Designing a minibinder for a Streptomyces serine/threonine protein kinase

The surface this binder covers is a patch of beta sheet bordered by loops and a stretch of helix, mixing exposed backbone with nonpolar and charged side chains. It belongs to a Streptomyces serine/threonine protein kinase, possibly just one domain of it. The 68-residue minibinder meets it with its strands and loops.

Target sequence: MLSAAPATASPAPGFLAPDQLPPHASSPWRAGDVTDGLPDPEPFCMDGALPDEPGGTHHRVYGTEYDTGAVQVTVVSRTPEAAGELAARLERRAAGCAADWQAENPDGTADGQDYGTVDAGDSAHVYGVHTAPPESEHGVSLFGIAREGSTVTLVRWAQMGTLDDAPVDAFRGTTATAVHNLRH

Starting binder: GIHMKLRLKSADGRLLVIAAYEIEDGFLVNVQVFDPDGELLSEEYEIVDDEEELKALIYRKAEEFRES

Computed backbone of the complex, before any changes:
């Protein structure tokens, strides 16, 4: 078998570089290595929605020094149709995240926003979620969900705060870059 | 990949999850608290430079969790 090209997974699609995340005023972003499989824990509101395709699922984690983190998960599906179904499922999860959280936390508050499509790839869409448990700190997330061919990418950006604190315009740019990087 | 994961449960059923990931020149630490039903109540990110700082951070977050 010395002469056989490995039947191992294809090189992972390109991932966001740290400087392609929304700029943080006080800290550069730092990133881990692109890693096989799903992140553990799975991204907020996406538990069980992401397949762990052998050789086709990868992730990268990112952080700043000041309570801001991100994760990108990329799934190479068997077909463009399967990728389309996955993207739609992730979008339903993001769109329903605040309501689902609120249903389980009636004493808290939650707010969801649909920030619309991003003109990149075959599809790209941005959502925001704010959660406020009683007597606890607020959390804010932005989700970028995009597809190019058979490949789906999900980017979650998160910190303490509210949607007013979230860098939506920059994150729309990050989402576009994430899908453009898939073509690498 | 993930370097370390710690789970602690409080007497009132809340769950602290600390996950540490290797990154360039350090560790990215994600600290999450969940309610007894598994819903995320709070989330923090922090970067530490080495294993000694990681241990100190974990100890501090565990202590804060027990006091809340």
């Amino acid at each position: 078998m010395l002469s056989a090209a490995p039947a191992t997974a294809s090189p992972a699609p390109g991932f966001l570089a740290p400087d392609q995340l929304p700029p943080h005023a006080s800290s550069p972003w730092r990133a881990g290595d692109v890693t096989d499989g799903l992140p553990d824990p799975e991204p907020f509101c996406m538990d069980g929605a992401l397949p762990d395709e052998p050789g086709g699922t990868h992730h990268r984690v990112y952080g700043t020094e000041y309570d801001t983190g991100a994760v990108q998960v990329t799934v190479v599906s068997r077909t463009p149709e399967a990728a389309g179904e996955l993207a739609a499922r992730l979008e339903r999860r993001a769109a329903g995240c605040a309501a689902d959280w609120q249903a389980e936390n009636p004493d808290g508050t939650a707010d969801g926003q649909d920030y619309g499509t991003v003109d990149a790839g075959d599809s790209a869409h941005v959502y925001g979620v704010h959660t406020a448990p009683p007597e606890s700190e607020h959390g804010v997330s932005l989700f970028g969900i995009a597809r190019e061919g058979s490949t789906v990418t999900l980017v979650r950006w998160a910190q303490m705060g509210t949607l007013d604190d979230a860098p939506v315009d920059a994150f729309r740019g990050t989402t576009a870059t994430a899908v453009h990087n898939l073509r690498h | 990949g993930i370097h370390m994961k710690l789970r602690l449960k409080s007497a009132d059923g809340r769950l602290l999850v600390i996950a540490a990931y290797e990154i360039e020149d350090g560790f990215l630490v994600n600290v999450q608290v969940f309610d007894p039903d598994g819903e995320l109540l709070s989330e923090e990110y922090e970067i530490v430079d080495d294993e000694e700082e990681l241990k100190a951070l974990i100890y501090r977050k565990a202590e804060e969790f027990r006091e809340s």

Every structure here, and every gain, loss or tie in binding, is a computed estimate and not a measurement. Each round edits the parent, meaning the best design so far, and is compared with it. Edits always refer to the binder.

1. How does I2V/E24I change predicted binding? It erodes it sharply, and the parent stays. Both positions lie in binder loops. Ile2 only grazes the target's Asp40, while the backbone of Glu24 hydrogen-bonds to the target's Arg30 and Ala31. The variant has no reliable modelled placement, so its contacts cannot be read, and neither edit can be singled out.

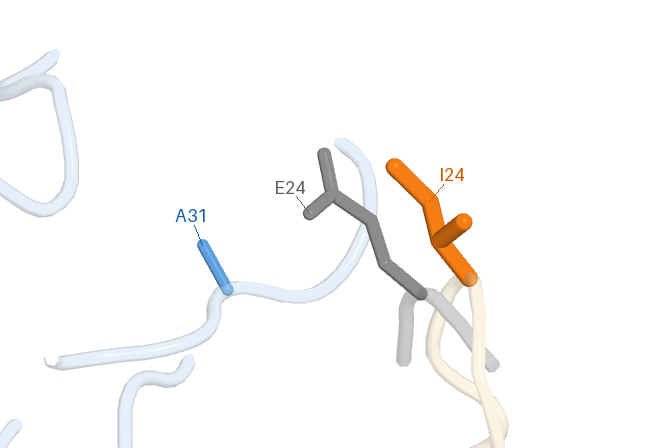
Close-up of E24I near the target's Ala31, with the variant laid onto the parent's pose, the old side chain gray, the new one orange and target residues blue. The close-ups each come from a single predicted structure, whose polar contacts are dashed; the text goes by what most predictions agree on, which may be fewer bonds.

2. Which direction does predicted binding move with N30D? Downward, so the edit is dropped. Asn30, on the binder's third strand, has no consistent contact with the target, and the aspartate variant cannot be placed with confidence. An added negative charge may be unwelcome here, but the contacts do not explain the loss.

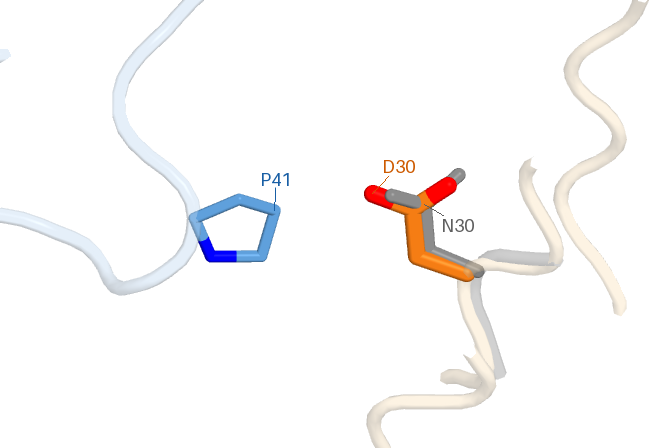
Close-up of N30D near the target's Pro41, with the variant laid onto the parent's pose.

3. Is the D35N variant predicted to bind more strongly? Yes, and it becomes the parent. In its binder loop, Asp35 only brushes the target's Glu104 and Asn105, whereas Asn35 hydrogen-bonds to Asn105. The amide keeps nearly the same shape, can donate a hydrogen bond, and removes a negative charge near Glu104, all of which plausibly suits this acidic helix.

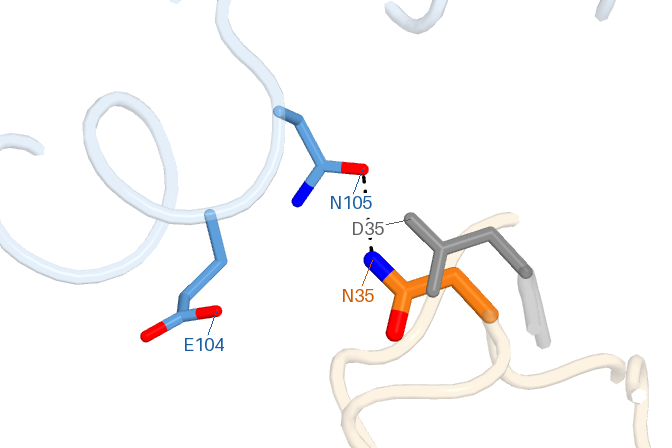
Close-up of D35N with the target's Glu104 and Asn105.

4. What does G1L do to predicted binding? It leaves it about as is, and Gly1 stays. Either residue at the binder's N-terminus only skims the target's Asp33 and Thr35, so the larger side chain seems to find nothing to fill. Elsewhere, binder Ile47 gains contact with the target's Gly63 and binder Asp49 pairs with its Arg30, without evident benefit.

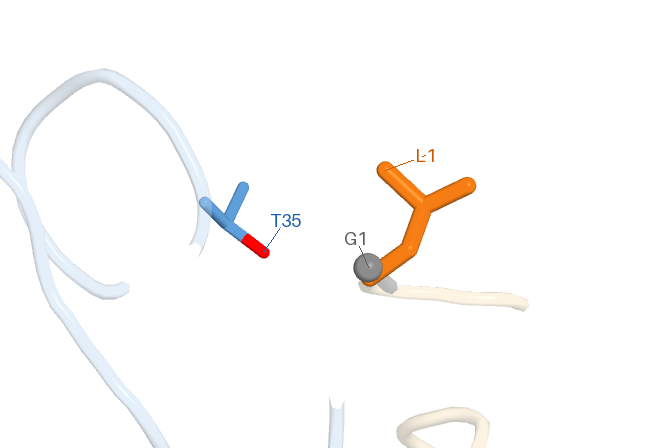
Close-up of G1L with the target's Thr35.

5. Which way does E22D/L40Q move predicted binding? Downward, and neither edit is kept. Position 22, on the binder's second strand, lightly touches the target's Gly32 and Asp33 either way. Like the binder's loop residue Leu40, Gln40 rests on the target's Phe44 and hydrogen-bonds through its backbone to Trp101. A polar amide may be a poorer partner for the phenyl ring, though the edits are not separated.

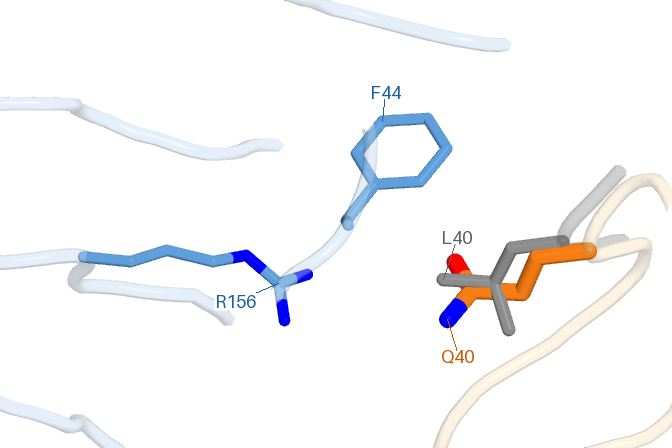
Close-up of L40Q with the target's Phe44 and Arg156.

6. Is the L40I variant expected to bind more strongly? No, it appears to bind far more weakly, and Leu40 stays. Isoleucine keeps the contact with the target's Phe44 and the backbone bond to Trp101. Binder Glu39, however, comes away from Trp101, while binder Gln32 gains contact with the target's Pro41. Isoleucine branches next to the backbone and may reshape the loop, which suggests that being nonpolar is not enough here.

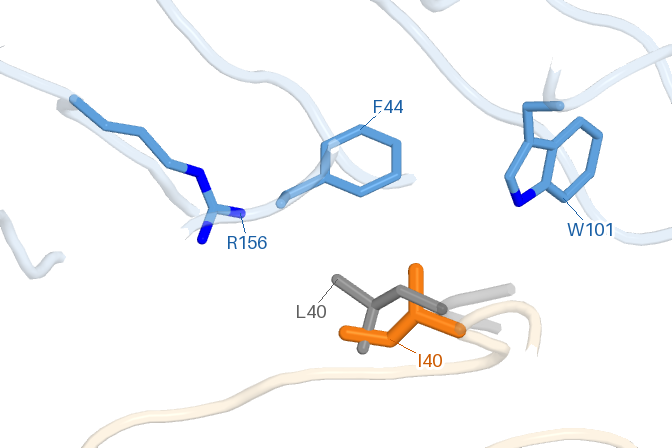
Close-up of L40I with the target's Phe44, Trp101 and Arg156.

7. How does K5E/Y45F change predicted binding? It boosts it greatly, and both edits enter the parent. On the binder's fourth strand, Phe45 keeps the tyrosine's backbone bond to the target's Asp67 and its packing against Asp67, Thr68 and Gly69, and also reaches Ala158. On the first strand, Glu5 replaces the salt bridge from Lys5 to the target's Asp40 with a like-charge approach. That looks unfavorable, so the contacts explain the gain poorly, and neither edit can claim it alone.

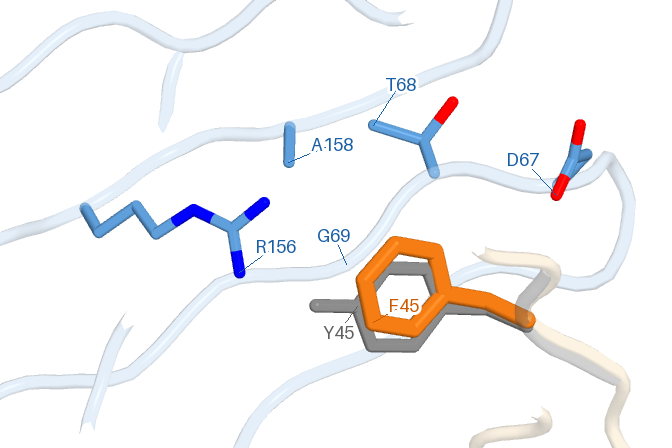
Close-up of Y45F with the target's Asp67, Thr68, Gly69, Arg156 and Ala158.

8. Which direction does predicted binding take with A19Q/E39S? Upward, and both edits are carried forward. Ala19, on the binder's second strand, has no lasting contact, but Gln19 reaches the backbone of the target's Asp40. Binder Arg7 now bonds there too, and Glu5 is no longer close to Asp40. In the binder loop, Ser39 gives up the glutamate's contact with the target's Trp101, stays against Glu104 and hydrogen-bonds to Asn105. New hydrogen bonds and less crowding of negative charge may both contribute.

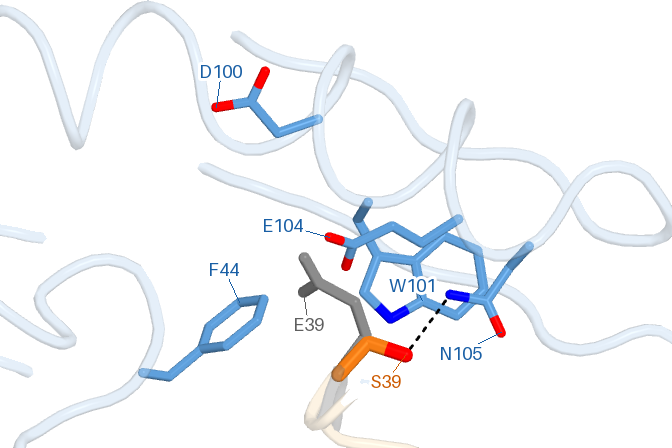
Close-up of E39S with the target's Trp101, Glu104 and Asn105.

9. Is the E43Q variant predicted to bind more strongly? No, it appears much weaker, and Glu43 stays. This residue on the binder's fourth strand forms a salt bridge with the target's Arg156, which glutamine reduces to a hydrogen bond. Binder Phe45 also loses its backbone bond to the target's Asp67 and its contact with Ala158, and binder Ser39 leaves Glu104. Since the two side chains are so alike in shape, the charge probably matters.

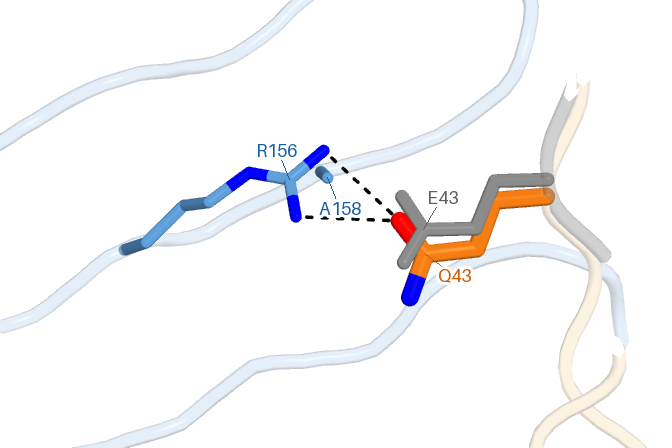
Close-up of E43Q with the target's Arg156 and Ala158.

10. What does Q19R/N35Y do to predicted binding? It erodes it severely, and the parent stands. Binder Arg19 keeps the bond to the backbone of the target's Asp40, adds a salt bridge to that residue, and lies against it and Pro41. Binder Tyr35 leans on the target's Asn105 without the former hydrogen bond. Meanwhile, binder Arg7 loses its bond to the Asp40 backbone and binder Phe34 leaves Pro41. Either edit may cost more than the new charge pair offers.

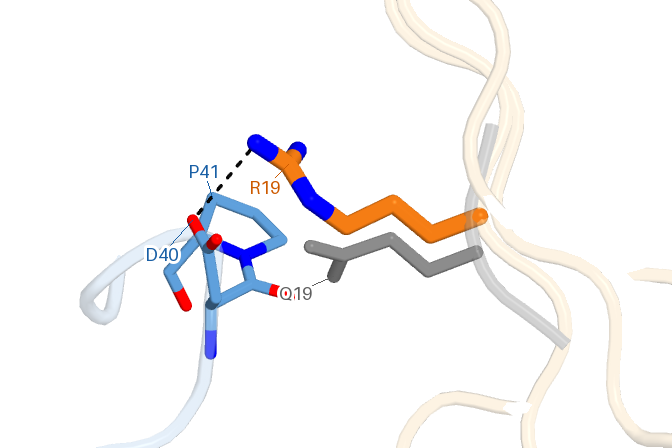
Close-up of Q19R with the target's Asp40 and Pro41.

11. Which way does predicted binding move with D25M/F45Y? Nowhere; it stays roughly flat, and the parent is kept. Binder loop position 25 only grazes the target's Arg30 with either side chain. Tyr45 retains the contacts with the target's Asp67, Thr68 and Gly69 but loses Ala158. Unless the edits offset each other, either ring serves, which cautions against crediting round 7 to Phe45 alone.

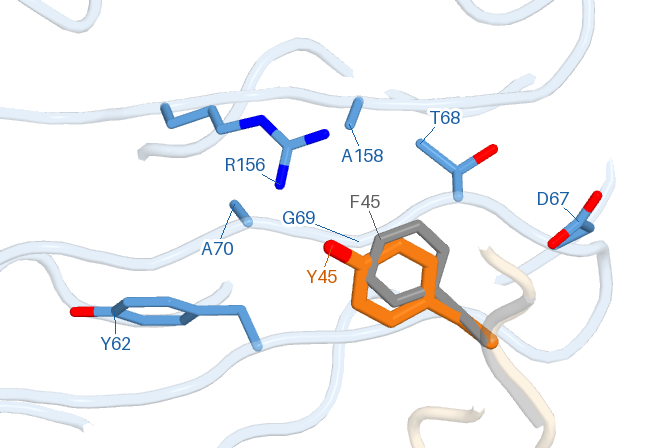
Close-up of F45Y with the target's Asp67, Thr68, Gly69 and Ala158.

12. Is the G1Q/I23K variant expected to bind more strongly? No, it appears far weaker and is set aside. In the parent, the backbone of Gly1 bonds to the target's Thr35, and Ile23, on the second strand, sits against the target's Arg30 and Ala31. Neither replacement holds a contact, and the binder adopts a different pose. Lysine is the likelier cause, since it brings positive charge toward Arg30 and position 1 tolerates leucine, but it is not tested alone.

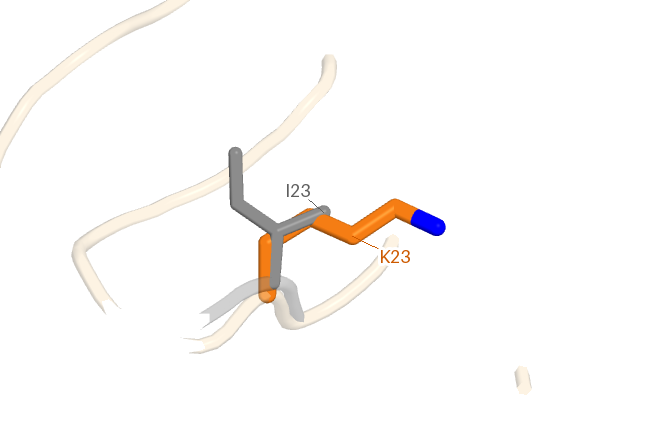
Close-up of I23K, with the parent laid onto the variant's pose.

13. How does V17L/L40V change predicted binding? It erodes it heavily, and both edits are dropped. On the binder's second strand, Leu17 touches the target's Pro41 as valine does, and binder Val40 keeps the contacts with Phe44 and Trp101. Yet binder Arg7 loses its bond to the target's Asp40 backbone, Phe34 leaves Pro41 and Asp37 leaves Glu104. Valine branches early like isoleucine, so the result echoes round 6, although Leu17 may share the blame.

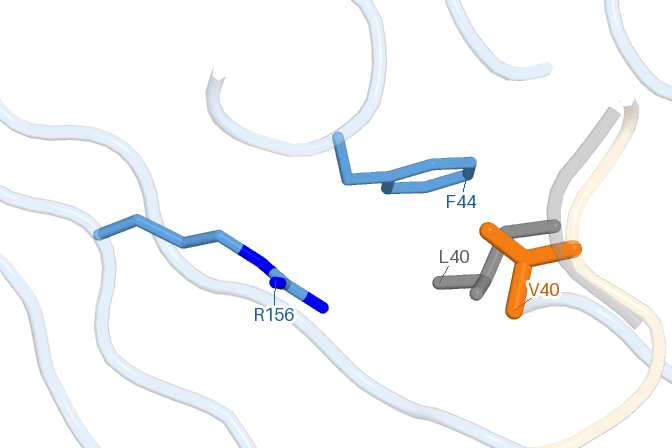
Close-up of L40V with the target's Phe44 and Arg156.

14. Which direction does predicted binding move with E44D? It holds about level, and Glu44 stays. This residue on the binder's fourth strand hardly meets the target's Asp67. The shorter aspartate sets its negative charge close to Asp67 at no apparent cost, perhaps because the position is peripheral.

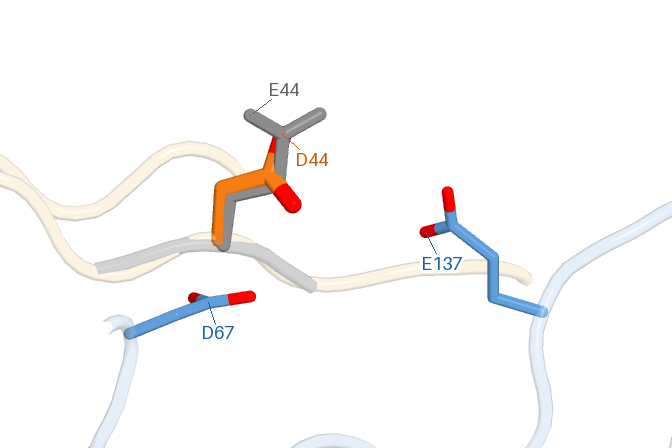
Close-up of E44D with the target's Asp67 and Glu137.

15. Is the L28Q variant predicted to bind more strongly? No, it appears far weaker, and Leu28 stays. From the binder's third strand, leucine lies across the target's strand at Val61, Tyr62 and Gly63. Glutamine makes no stable contact, and binder Asp37 also loses touch with the target's Glu104. This patch probably favors a nonpolar partner, since burying an amide without hydrogen-bond partners is costly.

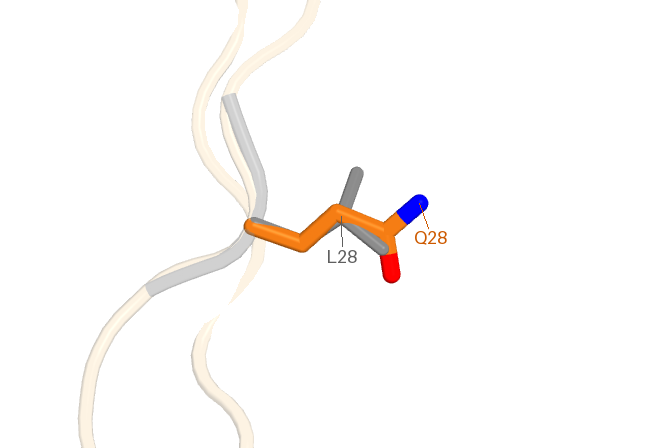
Close-up of L28Q, with the parent laid onto the variant's pose.

16. What does E43W do to predicted binding? It erodes it steeply, and the edit is discarded. Tryptophan lies against the target's Arg156 and Ala158 but cannot form the glutamate's salt bridge. Binder Gly1, Ile23 and Asp37 also lose contacts with the target's Thr35, Ala31 and Glu104, respectively. Together with round 9, this suggests that neither bulk nor a neutral hydrogen bond replaces the negative charge.

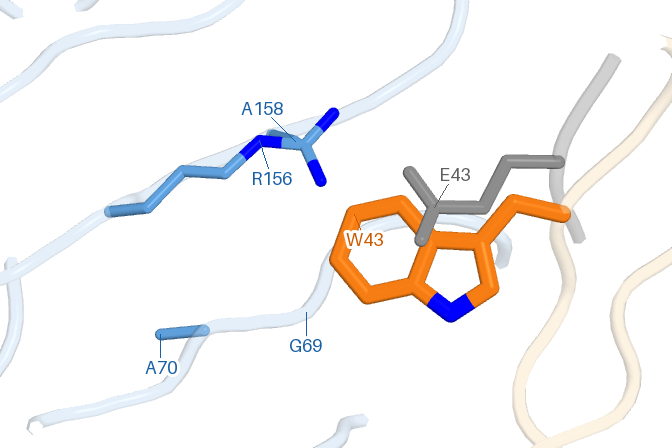
Close-up of E43W with the target's Arg156 and Ala158.

17. Which way does L28I move predicted binding? Nowhere much, so the parent keeps leucine. Ile28 covers the target's Val61, Tyr62 and Gly63 as before and extends to Arg30 and Ala31, while binder Ile23 loses Ala31. Set beside glutamine, this suggests that nonpolar character matters more here than exact branching.

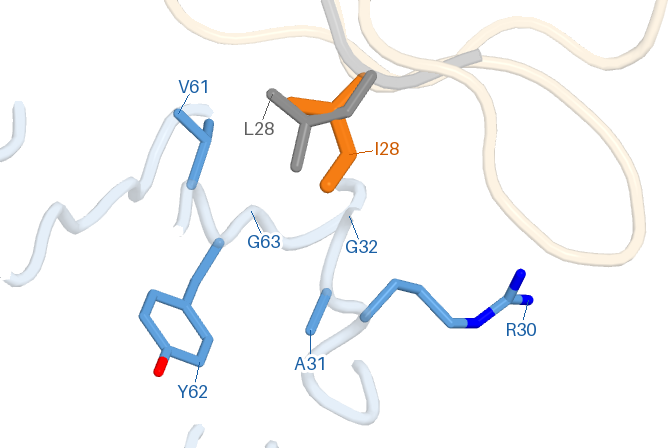
Close-up of L28I with the target's Arg30, Ala31, Val61, Tyr62 and Gly63.

18. Is the Q19R/F45Y variant expected to bind more strongly? No, it appears much weaker, and the parent stands. Binder Tyr45 again loses the target's Ala158. Binder Arg19 again adds a salt bridge to the target's Asp40 and contact with Pro41, while binder Arg7 loses both its salt bridge and its backbone bond to Asp40. Because tyrosine is tolerated in round 11 and Arg19 also features in round 10, the likely explanation is that Arg19 displaces Arg7, though no variant isolates it.

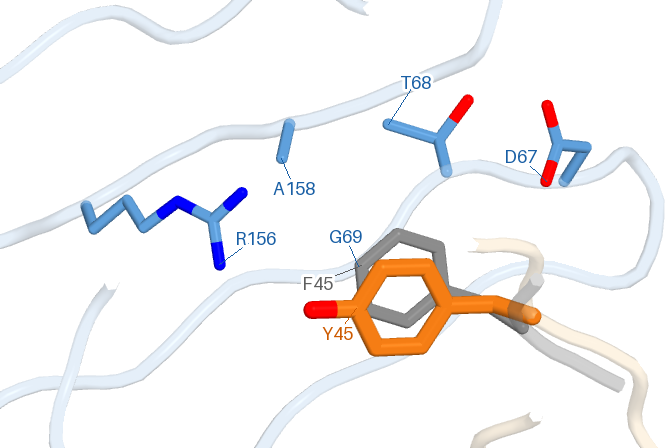
Close-up of F45Y with the target's Asp67, Thr68, Gly69 and Ala158.

The best design overall comes from round 8 and carries K5E/A19Q/D35N/E39S/Y45F. It is predicted to bind far better than the starting binder, and its interface is modelled with confidence.

Final binder: GIHMELRLKSADGRLLVIQAYEIEDGFLVNVQVFNPDGSLLSEEFEIVDDEEELKALIYRKAEEFRES

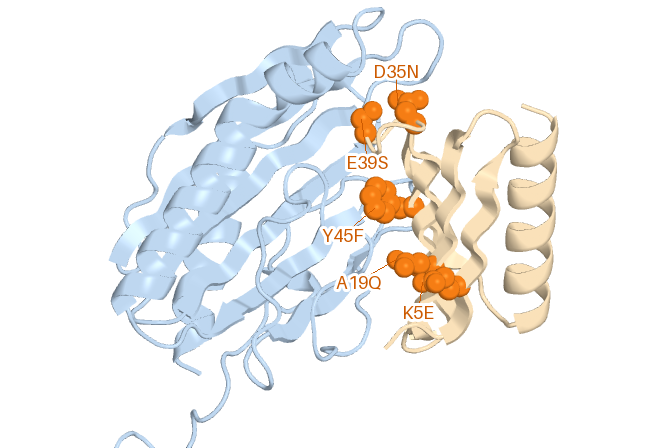
The whole final complex, with the target pale blue, the binder pale orange and side chains that differ from the start shown as orange spheres.

On the target's sheet, the predictions favor a negative charge at binder position 43, facing Arg156, and a nonpolar leucine or isoleucine at 28, over Val61 to Gly63. Beside these, the best design places an aromatic ring at binder position 45 against the target's Asp67 to Gly69, and Ile23 against its Arg30 and Ala31. Over the target's Phe44, leucine at binder position 40 fares better than any variant tried.

At the borders, the predictions favor small, neutral hydrogen-bonding residues, binder Asn35 and Ser39, beside the target's Glu104 and Asn105. They also favor binder Gln19 together with Arg7 at the target's Asp40, though Gln19 and Ser39 are only introduced as a pair.

The predictions argue against neutralizing binder Glu43, putting a polar residue at 28, an early-branching one at 40 or aspartate at 30. Less certainly, they disfavor lysine at 23 and arginine at 19, where even an added salt bridge accompanies weaker predicted binding.